# Side-chain changes at a nanobody interface with a Comamonas conjugative element protein

The target is a TIGR03757 family integrating conjugative element protein from Comamonas, or possibly one domain of it.

Target sequence: MMRSSLTALVLGLCAHSALAQGSIGPSVTTVEVFANSATVVRPPFRQPGYVLKVYRVDAMAQLEQQLNAGLPKNEADAMAYMRQHEAEIRRRYKDQITNAASGMTLAVQYRLDRLPAIVINRAKVIYGVADVDRAIELFAAAQQRPSR

Starting nanobody (VHH) sequence: EVQLVESGGGVVQPGRSLRLSCAASGFKPGSYVMHWVRQAPGKGLEWIGNIDPFGETYYNPSLKSLVTISRDDSTNTLYLQMNSLRAEDTAIYYCARMEFLGPDSDGEVRLKFYWGKGTLVTVSS

Predicted complex (target, then binder):
């Protein structure tokens, strides 16, 4: 019957709308992790439905330290290593430095004063946590109370 | 006492060039990674680039053909050269230094930022 089909479509739309209202609580759209290089960042267990960014804000200092410690003491061998791998080394450092600099700029914007920190939805800062799923749990719990 | 003072901003016509300065006092900027950032009206901070103690420069990929960072260690001054300025380059420009303090007994690392007051660049006819 044509009327039954139209009724089912309306009910389906209402059910879909009710499910959408049932998820009216704040959804996570962006998660930004700020850490030093030594901190183990634990990624989400499942594929995220949000944008995830990880910033290693001390990467320049760590890379310089690693380069100085890892070079062969023999000058000829060190020069050969650098020549053979120069393009790839330059690309790798550029990305890490860009990541660290972007993270530092955001840390200033968010007024972060310590690491590790996770910022959710570009607004809620959670300190002392480097586990993405845990930070989301803390974010959800904070929606039940006044902001600190 | 660590201080950073940016200067050289002003009103400039589109297509022109401008050089900004950052005078550092209370420390040797050649011993640190030093940064240039900007904030356009109504926008967040945007990283422009940096210069490391070895004199190597790194740039925001979207800006690298338009900017050059340099340092004069004899005057403890950093420079930002900007070319082919556009209206969207209107912003407050800052130089910055960041330090990492720690870790403490809880494994936390504290961030300490040093900023100037910035210098305003307005690109307008």
């Amino acid at each position: 019957m044509m009327r039954s089909s139209l009724t089912a479509l309306v009910l389906g739309l209402c059910a879909h709308s009710a499910l959408a209202q049932g998820s009216i609580g704040p959804s996570v759209t962006t998660v930004e992790v700020f850490a030093n290089s030594a901190t183990v960042v634990r990624p989400p267990f499942r594929q995220p439905g949000y944008v995830l960014k990880v910033y290693r804000v001390d990467a320049m200092a760590q890379l310089e330290q690693q380069l100085n410690a890892g070079l062969p003491k023999n000058e000829a061998d060190a020069m050969a290593y650098m020549r053979q791998h120069e393009a790839e080394i330059r690309r790798r450092y550029k990305d890490q430095i860009t990541n660290a600099a972007s993270g530092m700029t955001l840390a200033v914007q968010y007024r972060l004063d310590r690491l590790p920190a996770i910022v959710i939805n570009r607004a809620k800062v959670i300190y002392g946590v480097a586990d993405v799923d845990r930070a989301i749990e803390l974010f959800a719990a904070a929606q039940q109370r006044p902001s600190r | 006492e660590v201080q950073l003072v940016e200067s050289g901003g002003g009103v400039v016509q589109p297509g022109r060039s401008l050089r900004l300065s950052c005078a550092a006092s209370g420390f040797k900027p050649g011993s640190y990674v030093m940064h240039w950032v900007r904030q356009a009206p109504g926008k967040g901070l945007e990283w422009i680039g940096n210069i490391d103690p070895f004199g190597e420069t790194y740039y925001n990929p979207s800006l690298k053909s338009l900017v050059t960072i340099s340092r004069d260690d004899s005057t403890n001054t950093l420079y930002l050269q900007m070319n082919s300025l556009r209206a969207e380059d209107t912003a407050i420009y800052y130089c910055a230094r960041m330090e990492f303090l720690g870790p403490d007994s809880d494994g936390e690392v504290r961030l300490k930022f040093y900023w100037g007051k910035g210098t305003l660049v307005t690109v307008s006819s």

The site combines a helical surface, including target Met60, Ile97, Met104 and Val108, with a loop around target Asp113 to Leu115. The nanobody meets the helices through its CDRs and framework, while CDR3 pairs with the loop through backbone hydrogen bonds. Numbering is sequential along each chain and follows no antibody scheme.

All structures and binding outcomes are computed, and none is measured in the laboratory. Each candidate is built on and compared with the best design so far, called the reference. Changes always concern the binder.

## 1. H35T+F100R+F113I

In the starting design, binder His35 rests on target Met104, Phe100 on target Val57, Asp58 and Leu115, and Phe113 on target Ala107 and Val108. Relative to this reference, predicted binding deteriorates sharply. No reliable pose emerges. Removing three rings from largely nonpolar contacts is a plausible cause, although their contributions cannot be separated.

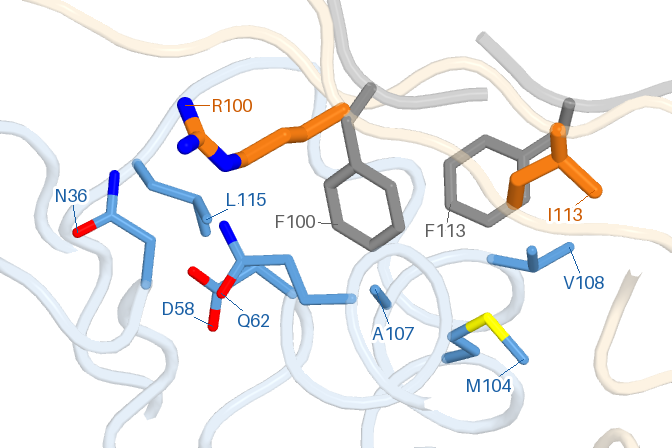
F100R and F113I near target Asp58, Met104, Val108 and Leu115, with old side chains in gray, new ones in orange and target residues in blue. Here and below, any dashes link polar atoms that lie close in one sampled model; the description keeps to bonds found in a majority of the models.

## 2. L111Y+F113L

Binder Leu111 contacts target Asp113 and Leu115, pairing with the backbone of the former, while Phe113 covers target Ala107 and Val108. The mutant's predicted binding is greatly diminished. Its placement is uncertain, so crowding of the target loop by the larger tyrosine is only a conjecture.

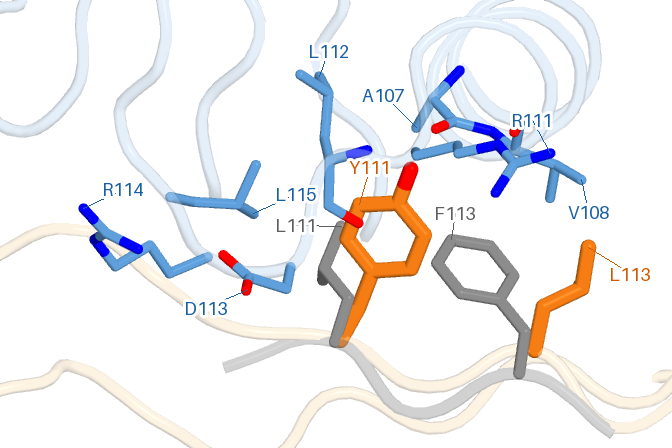
L111Y and F113L laid onto the earlier pose, beside target Ala107, Val108, Asp113 and Leu115.

## 3. R110E+F113Y

Binder Arg110 grazes target Asp113 and Arg114, and Phe113 lies on target Ala107 and Val108. This variant is expected to bind more weakly than the reference. There is no dependable pose to explain why, but the charge reversal or a hydroxyl on a nonpolar patch could be responsible.

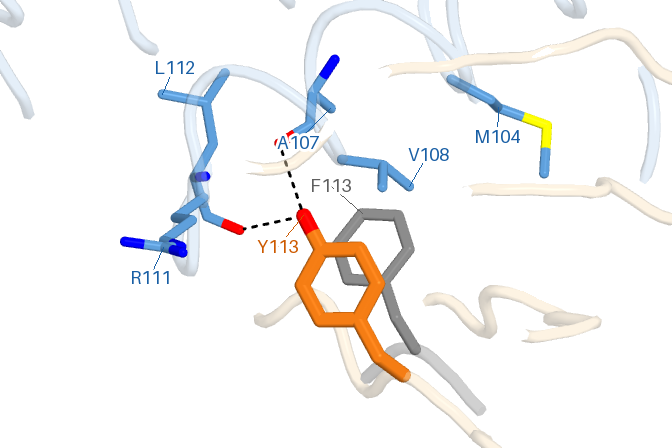
F113Y beside target Met104, Ala107 and Val108.

## 4. Y58F+G107W

Binder Tyr58 sits against target Ile97, and Gly107 only just reaches target Leu115. Against the reference, modelled binding deteriorates severely. The nanobody cannot be placed with confidence. Tryptophan may restrict a CDR3 conformation that glycine allows, though loss of the tyrosine hydroxyl may also matter.

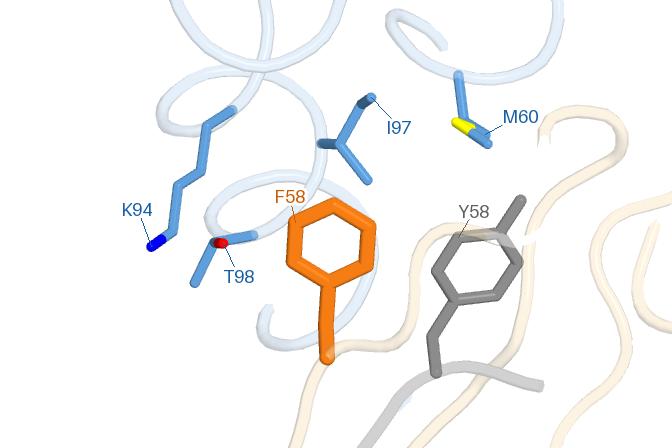
Y58F among target Met60, Lys94, Ile97 and Thr98.

## 5. N50Y+Y58I

Both CDR2 residues face target Ile97, Asn50 marginally and Tyr58 closely. Target binding is predicted to be diminished in this mutant. Ile58 keeps that contact, Tyr50 reaches target Met60, and binder Trp47 gains target Met104 and Val108. However, binder Leu45, Phe113 and Trp115 lose packing along target Ala107 to Gln109, which may outweigh the gains.

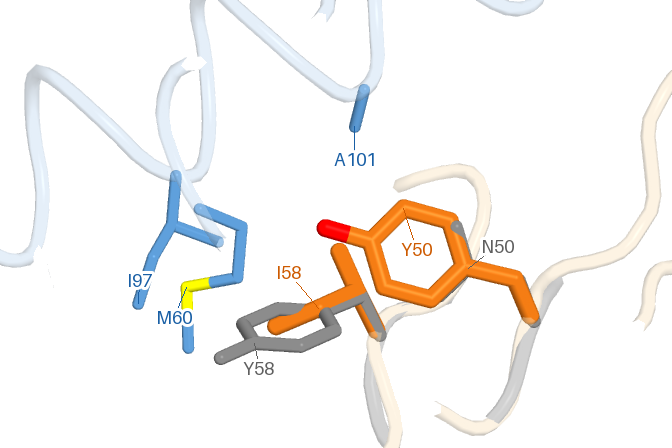
N50Y and Y58I near target Met60, Ile97 and Ala101, with the old binder laid onto the new pose.

## 6. K28F+Y32Q+V109T

Binder Lys28 and Tyr32 have no stable partners, whereas Val109 touches target Asn36 and pairs with the backbone of target Leu115. The variant is expected to bind far more strongly than the reference, and it becomes the new reference.

In a shifted pose, Phe28 settles among target Leu71, Ala78, Met79 and Met82, a hydrophobic cluster suited to an aromatic ring. Gln32 hydrogen-bonds to target Glu64, and Thr109 to target Asn36 while keeping its backbone pairing. Binder Val33 gains target Ala101 and Met104, as binder Leu45 loses packing on target Val108 and Gln109. Fuller engagement of CDR1 probably helps, but no single change can be credited.

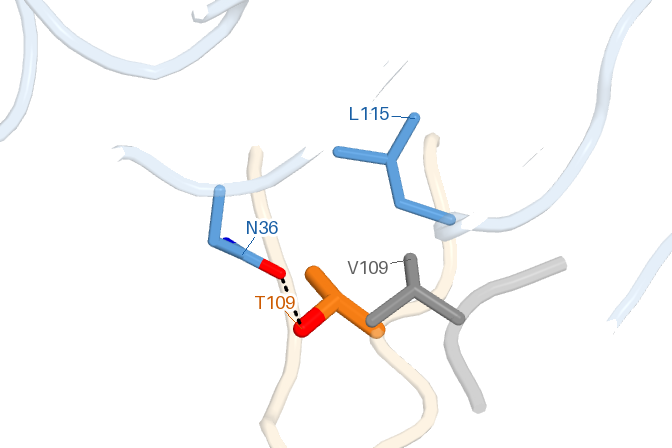
V109T beside target Asn36 and Leu115.

## 7. F54Y+Y58T

In the new reference, binder Phe54 lies against target Arg90, Lys94 and Ile97, and Tyr58 now touches target Thr105. Predicted binding persists essentially unchanged, and the reference is retained. Both replacements keep these contacts, with Tyr54 adding a hydrogen bond to the backbone of target Arg90. A ring at binder position 58 therefore seems dispensable.

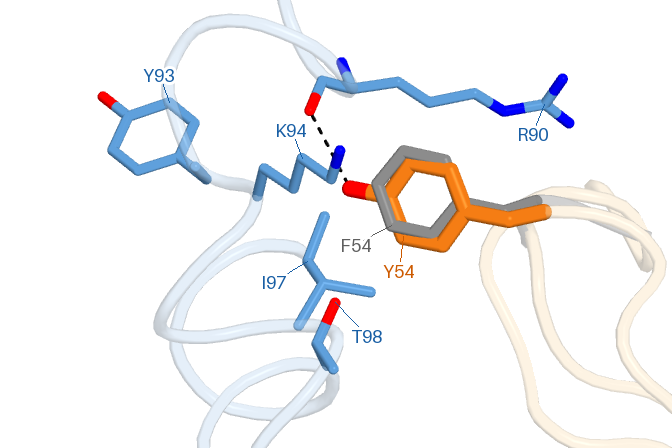
F54Y against target Arg90, Tyr93, Lys94 and Ile97.

## 8. G30S+S31I+S105I

The backbone of binder Gly30 hydrogen-bonds to target Arg90, Ser31 brushes target Met60, and Ser105 has no lasting contact. The mutant's computed binding is roughly preserved, and the changes are not carried forward. Ser30 bonds to target Glu86 instead, Ile31 meets target Glu64 and Met82, and Ile105 stays unengaged. Binder Phe100 gains contacts while Val33 and His35 lose target Met104, so gains and losses may cancel.

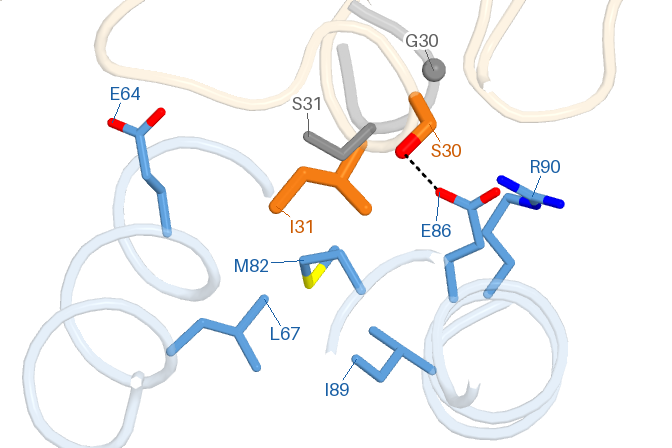
G30S and S31I near target Glu64, Met82, Glu86 and Arg90.

## 9. P53K+L111F

Binder Pro53 touches target Met60 and Ile97, and its backbone bonds to target Arg90. Binder Leu111 lines target Leu112 to Leu115. Weaker binding than the reference is expected for this variant. Lys53 forms a salt bridge with target Glu64, and Phe111 extends to target Val57, Met104 and Ala107 but loses the backbone bond to target Asp113. The pose shifts and binder Phe28 leaves target Met79 and Met82, a cost the new contacts apparently cannot repay.

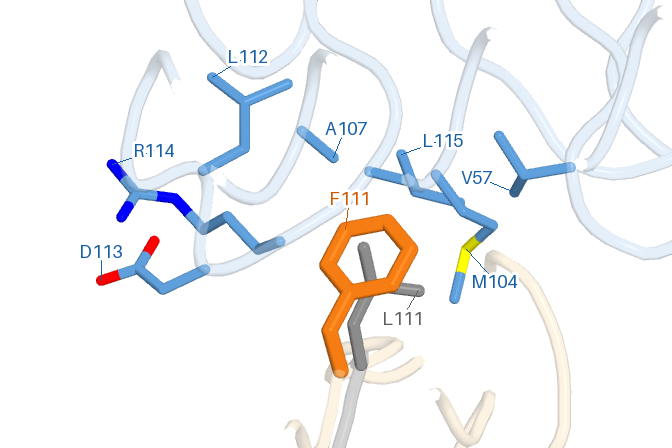
L111F among target Val57, Met104, Ala107, Asp113 and Leu115.

## 10. Y58G+F100Y

Binder Tyr58 contacts target Thr105, while Phe100 nestles among target Val57, Asp58, Ala61, Met104 and Leu115. Relative to the reference, predicted binding deteriorates greatly. No trustworthy pose results. The mostly nonpolar pocket may tolerate a hydroxyl poorly, or glycine may loosen CDR2.

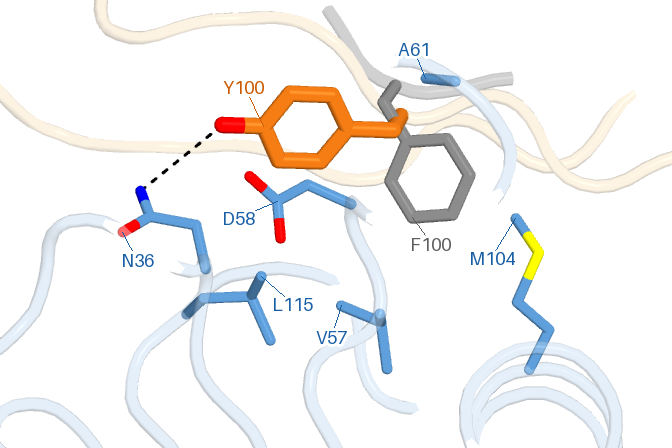
F100Y among target Val57, Asp58, Ala61, Met104 and Leu115.

## 11. G26Q+Y58V

Binder Gly26 skims target Glu75, and Tyr58 rests on target Thr105. Modelled binding of the mutant is much diminished. Gln26 finds no stable partner, and Val58 meets target Ala101 in a shifted pose. Binder Phe28 loses target Met82, and Pro53 loses target Ile97 and its bond to target Arg90, suggesting that the harm is indirect.

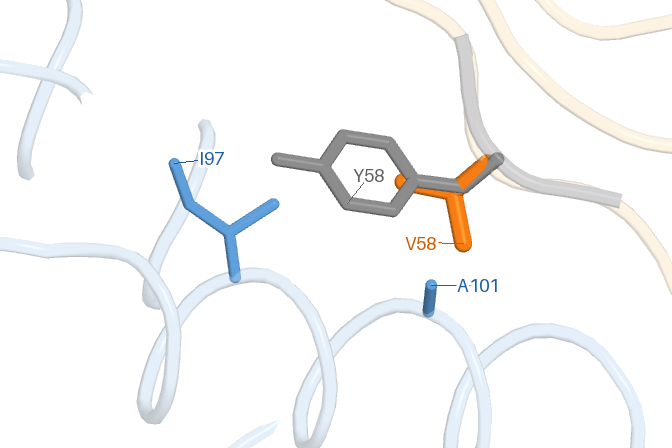
Y58V near target Ile97 and Ala101, with the old binder laid onto the new pose.

## 12. V33E+H35V

Binder Val33 contacts target Met60, Ala101 and Met104, sharing the last with binder His35. This variant is predicted to bind far more weakly than the reference. Glu33 keeps target Met104 and hydrogen-bonds to target Thr105, but Val35 disengages and binder Phe28 loses target Met79. A charge on this nonpolar surface, together with thinner packing, is a likely explanation.

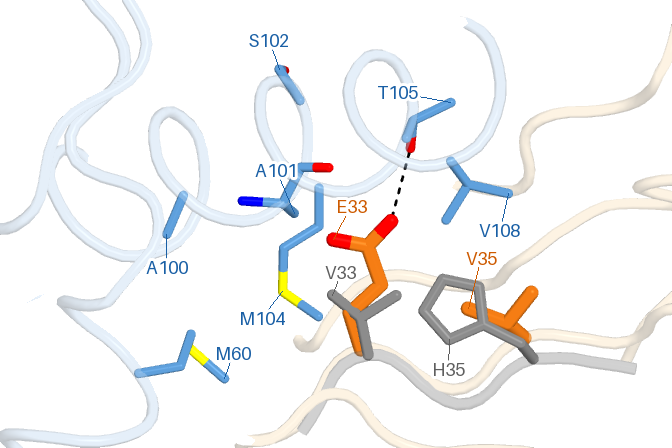
V33E and H35V facing target Met60, Ala101, Met104 and Thr105.

## 13. F54D+T109I

Binder Phe54 covers target Arg90, Lys94 and Ile97, and Thr109 bonds to target Asn36 and Leu115. Compared with the reference, computed binding deteriorates steeply. The nanobody adopts a different pose, with Asp54 scarcely reaching target Arg91 and Ile109 relocated to target Leu67, Asn68, Leu71 and Met82. Charge complementarity seems a poor substitute for ring packing, although either change could drive the rearrangement.

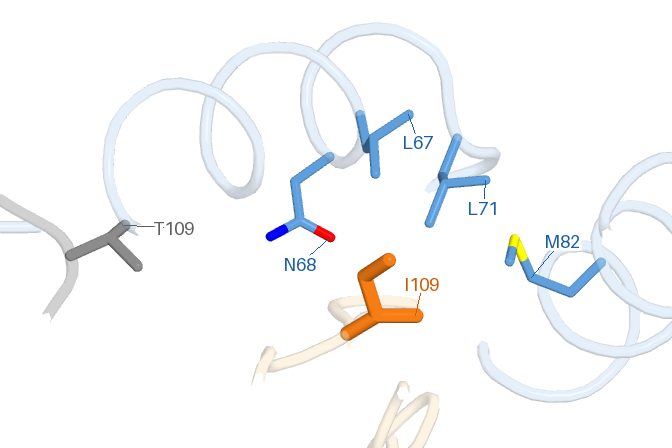
T109I near target Leu67, Asn68, Leu71 and Met82, with the old binder laid onto the new pose.

## 14. F27T+P53S+F54D

Binder Phe27 lightly touches target Glu64, while Pro53 and Phe54 together cover target Met60, Arg90, Lys94 and Ile97. The mutant's predicted binding is heavily diminished. None of the new residues holds a contact, the pose shifts, and binder Phe28 loses target Met79 and Met82. Small polar side chains probably cannot replace the nonpolar tip of CDR2.

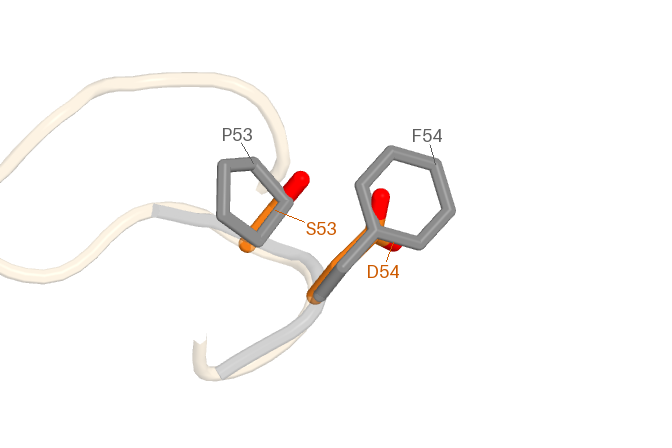
P53S and F54D with the old binder laid onto the new pose and no target residue near enough to draw.

## 15. S31I+Y58N

Binder Ser31 makes glancing contact with target Met60, and Tyr58 lies on target Thr105. The variant is expected to bind more strongly than the reference and replaces it. Ile31 joins binder Phe28 on target Met82, and Asn58 keeps target Thr105, although binder Trp47 and Phe113 shed some contacts. Wider hydrophobic coverage may help, but S31I also appears in the neutral candidate 8, so the accompanying changes evidently matter.

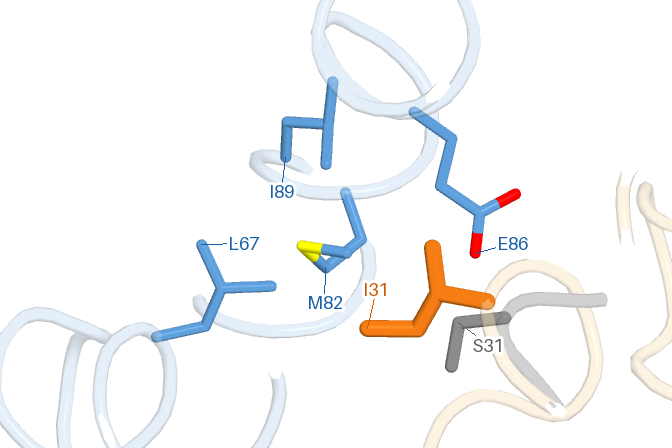
S31I among target Leu67, Met82, Glu86 and Ile89.

## 16. V33R+N50S

Binder Val33 sits on target Met60, Ala101 and Met104, and Asn50 hydrogen-bonds to target Thr105. Relative to the updated reference, predicted binding deteriorates drastically. No pose is well supported. As with glutamate, a charged residue at binder position 33 probably suits this surface poorly, and serine may be too short to keep the hydrogen bond.

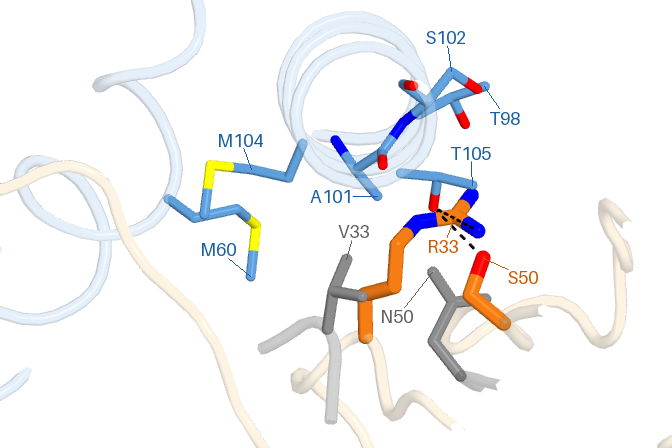
V33R and N50S near target Met60, Ala101, Met104 and Thr105.

## The resulting design and the target's preferences

Candidate 15 is the best design overall. It carries K28F+S31I+Y32Q+Y58N+V109T, has a confidently modelled interface, and is predicted to bind far better than the start.

Final sequence: EVQLVESGGGVVQPGRSLRLSCAASGFFPGIQVMHWVRQAPGKGLEWIGNIDPFGETNYNPSLKSLVTISRDDSTNTLYLQMNSLRAEDTAIYYCARMEFLGPDSDGETRLKFYWGKGTLVTVSS

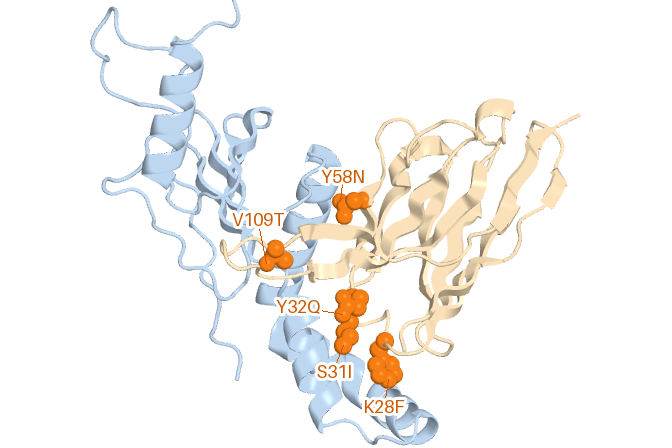
The final complex, with the target in pale blue, the binder in pale orange and side chains that differ from the start as orange spheres.

The predictions favor nonpolar coverage across the target's helices. In CDR1, this means an aromatic residue at position 28 for the cluster from target Leu71 to Met82, perhaps supported by isoleucine at 31, and a small nonpolar residue at 33 against target Met60, Ala101 and Met104. In CDR2, it means proline at 53 and an aromatic ring at 54 near target Arg90 and Ile97, whereas position 58 can be smaller and polar. In CDR3, Phe100 fills the pocket beside target Val57, and Leu111 follows the target loop.

The favored design supplements this packing with polar contacts. Binder Gln32 and Arg97 engage target Glu64, binder Asn50 bonds to target Thr105, and binder Glu108 pairs with target Arg114. Binder Thr109 bonds to target Asn36 and, with Leu111, holds the backbone of the target loop.

The predictions disfavor charges at binder positions 33, 53 and 54, more polar replacements for Phe100, and changes that draw Phe28 off its cluster. Replacements for binder Phe113 also fare poorly in the starting design. Since every candidate combines changes, each of these positional preferences remains an inference.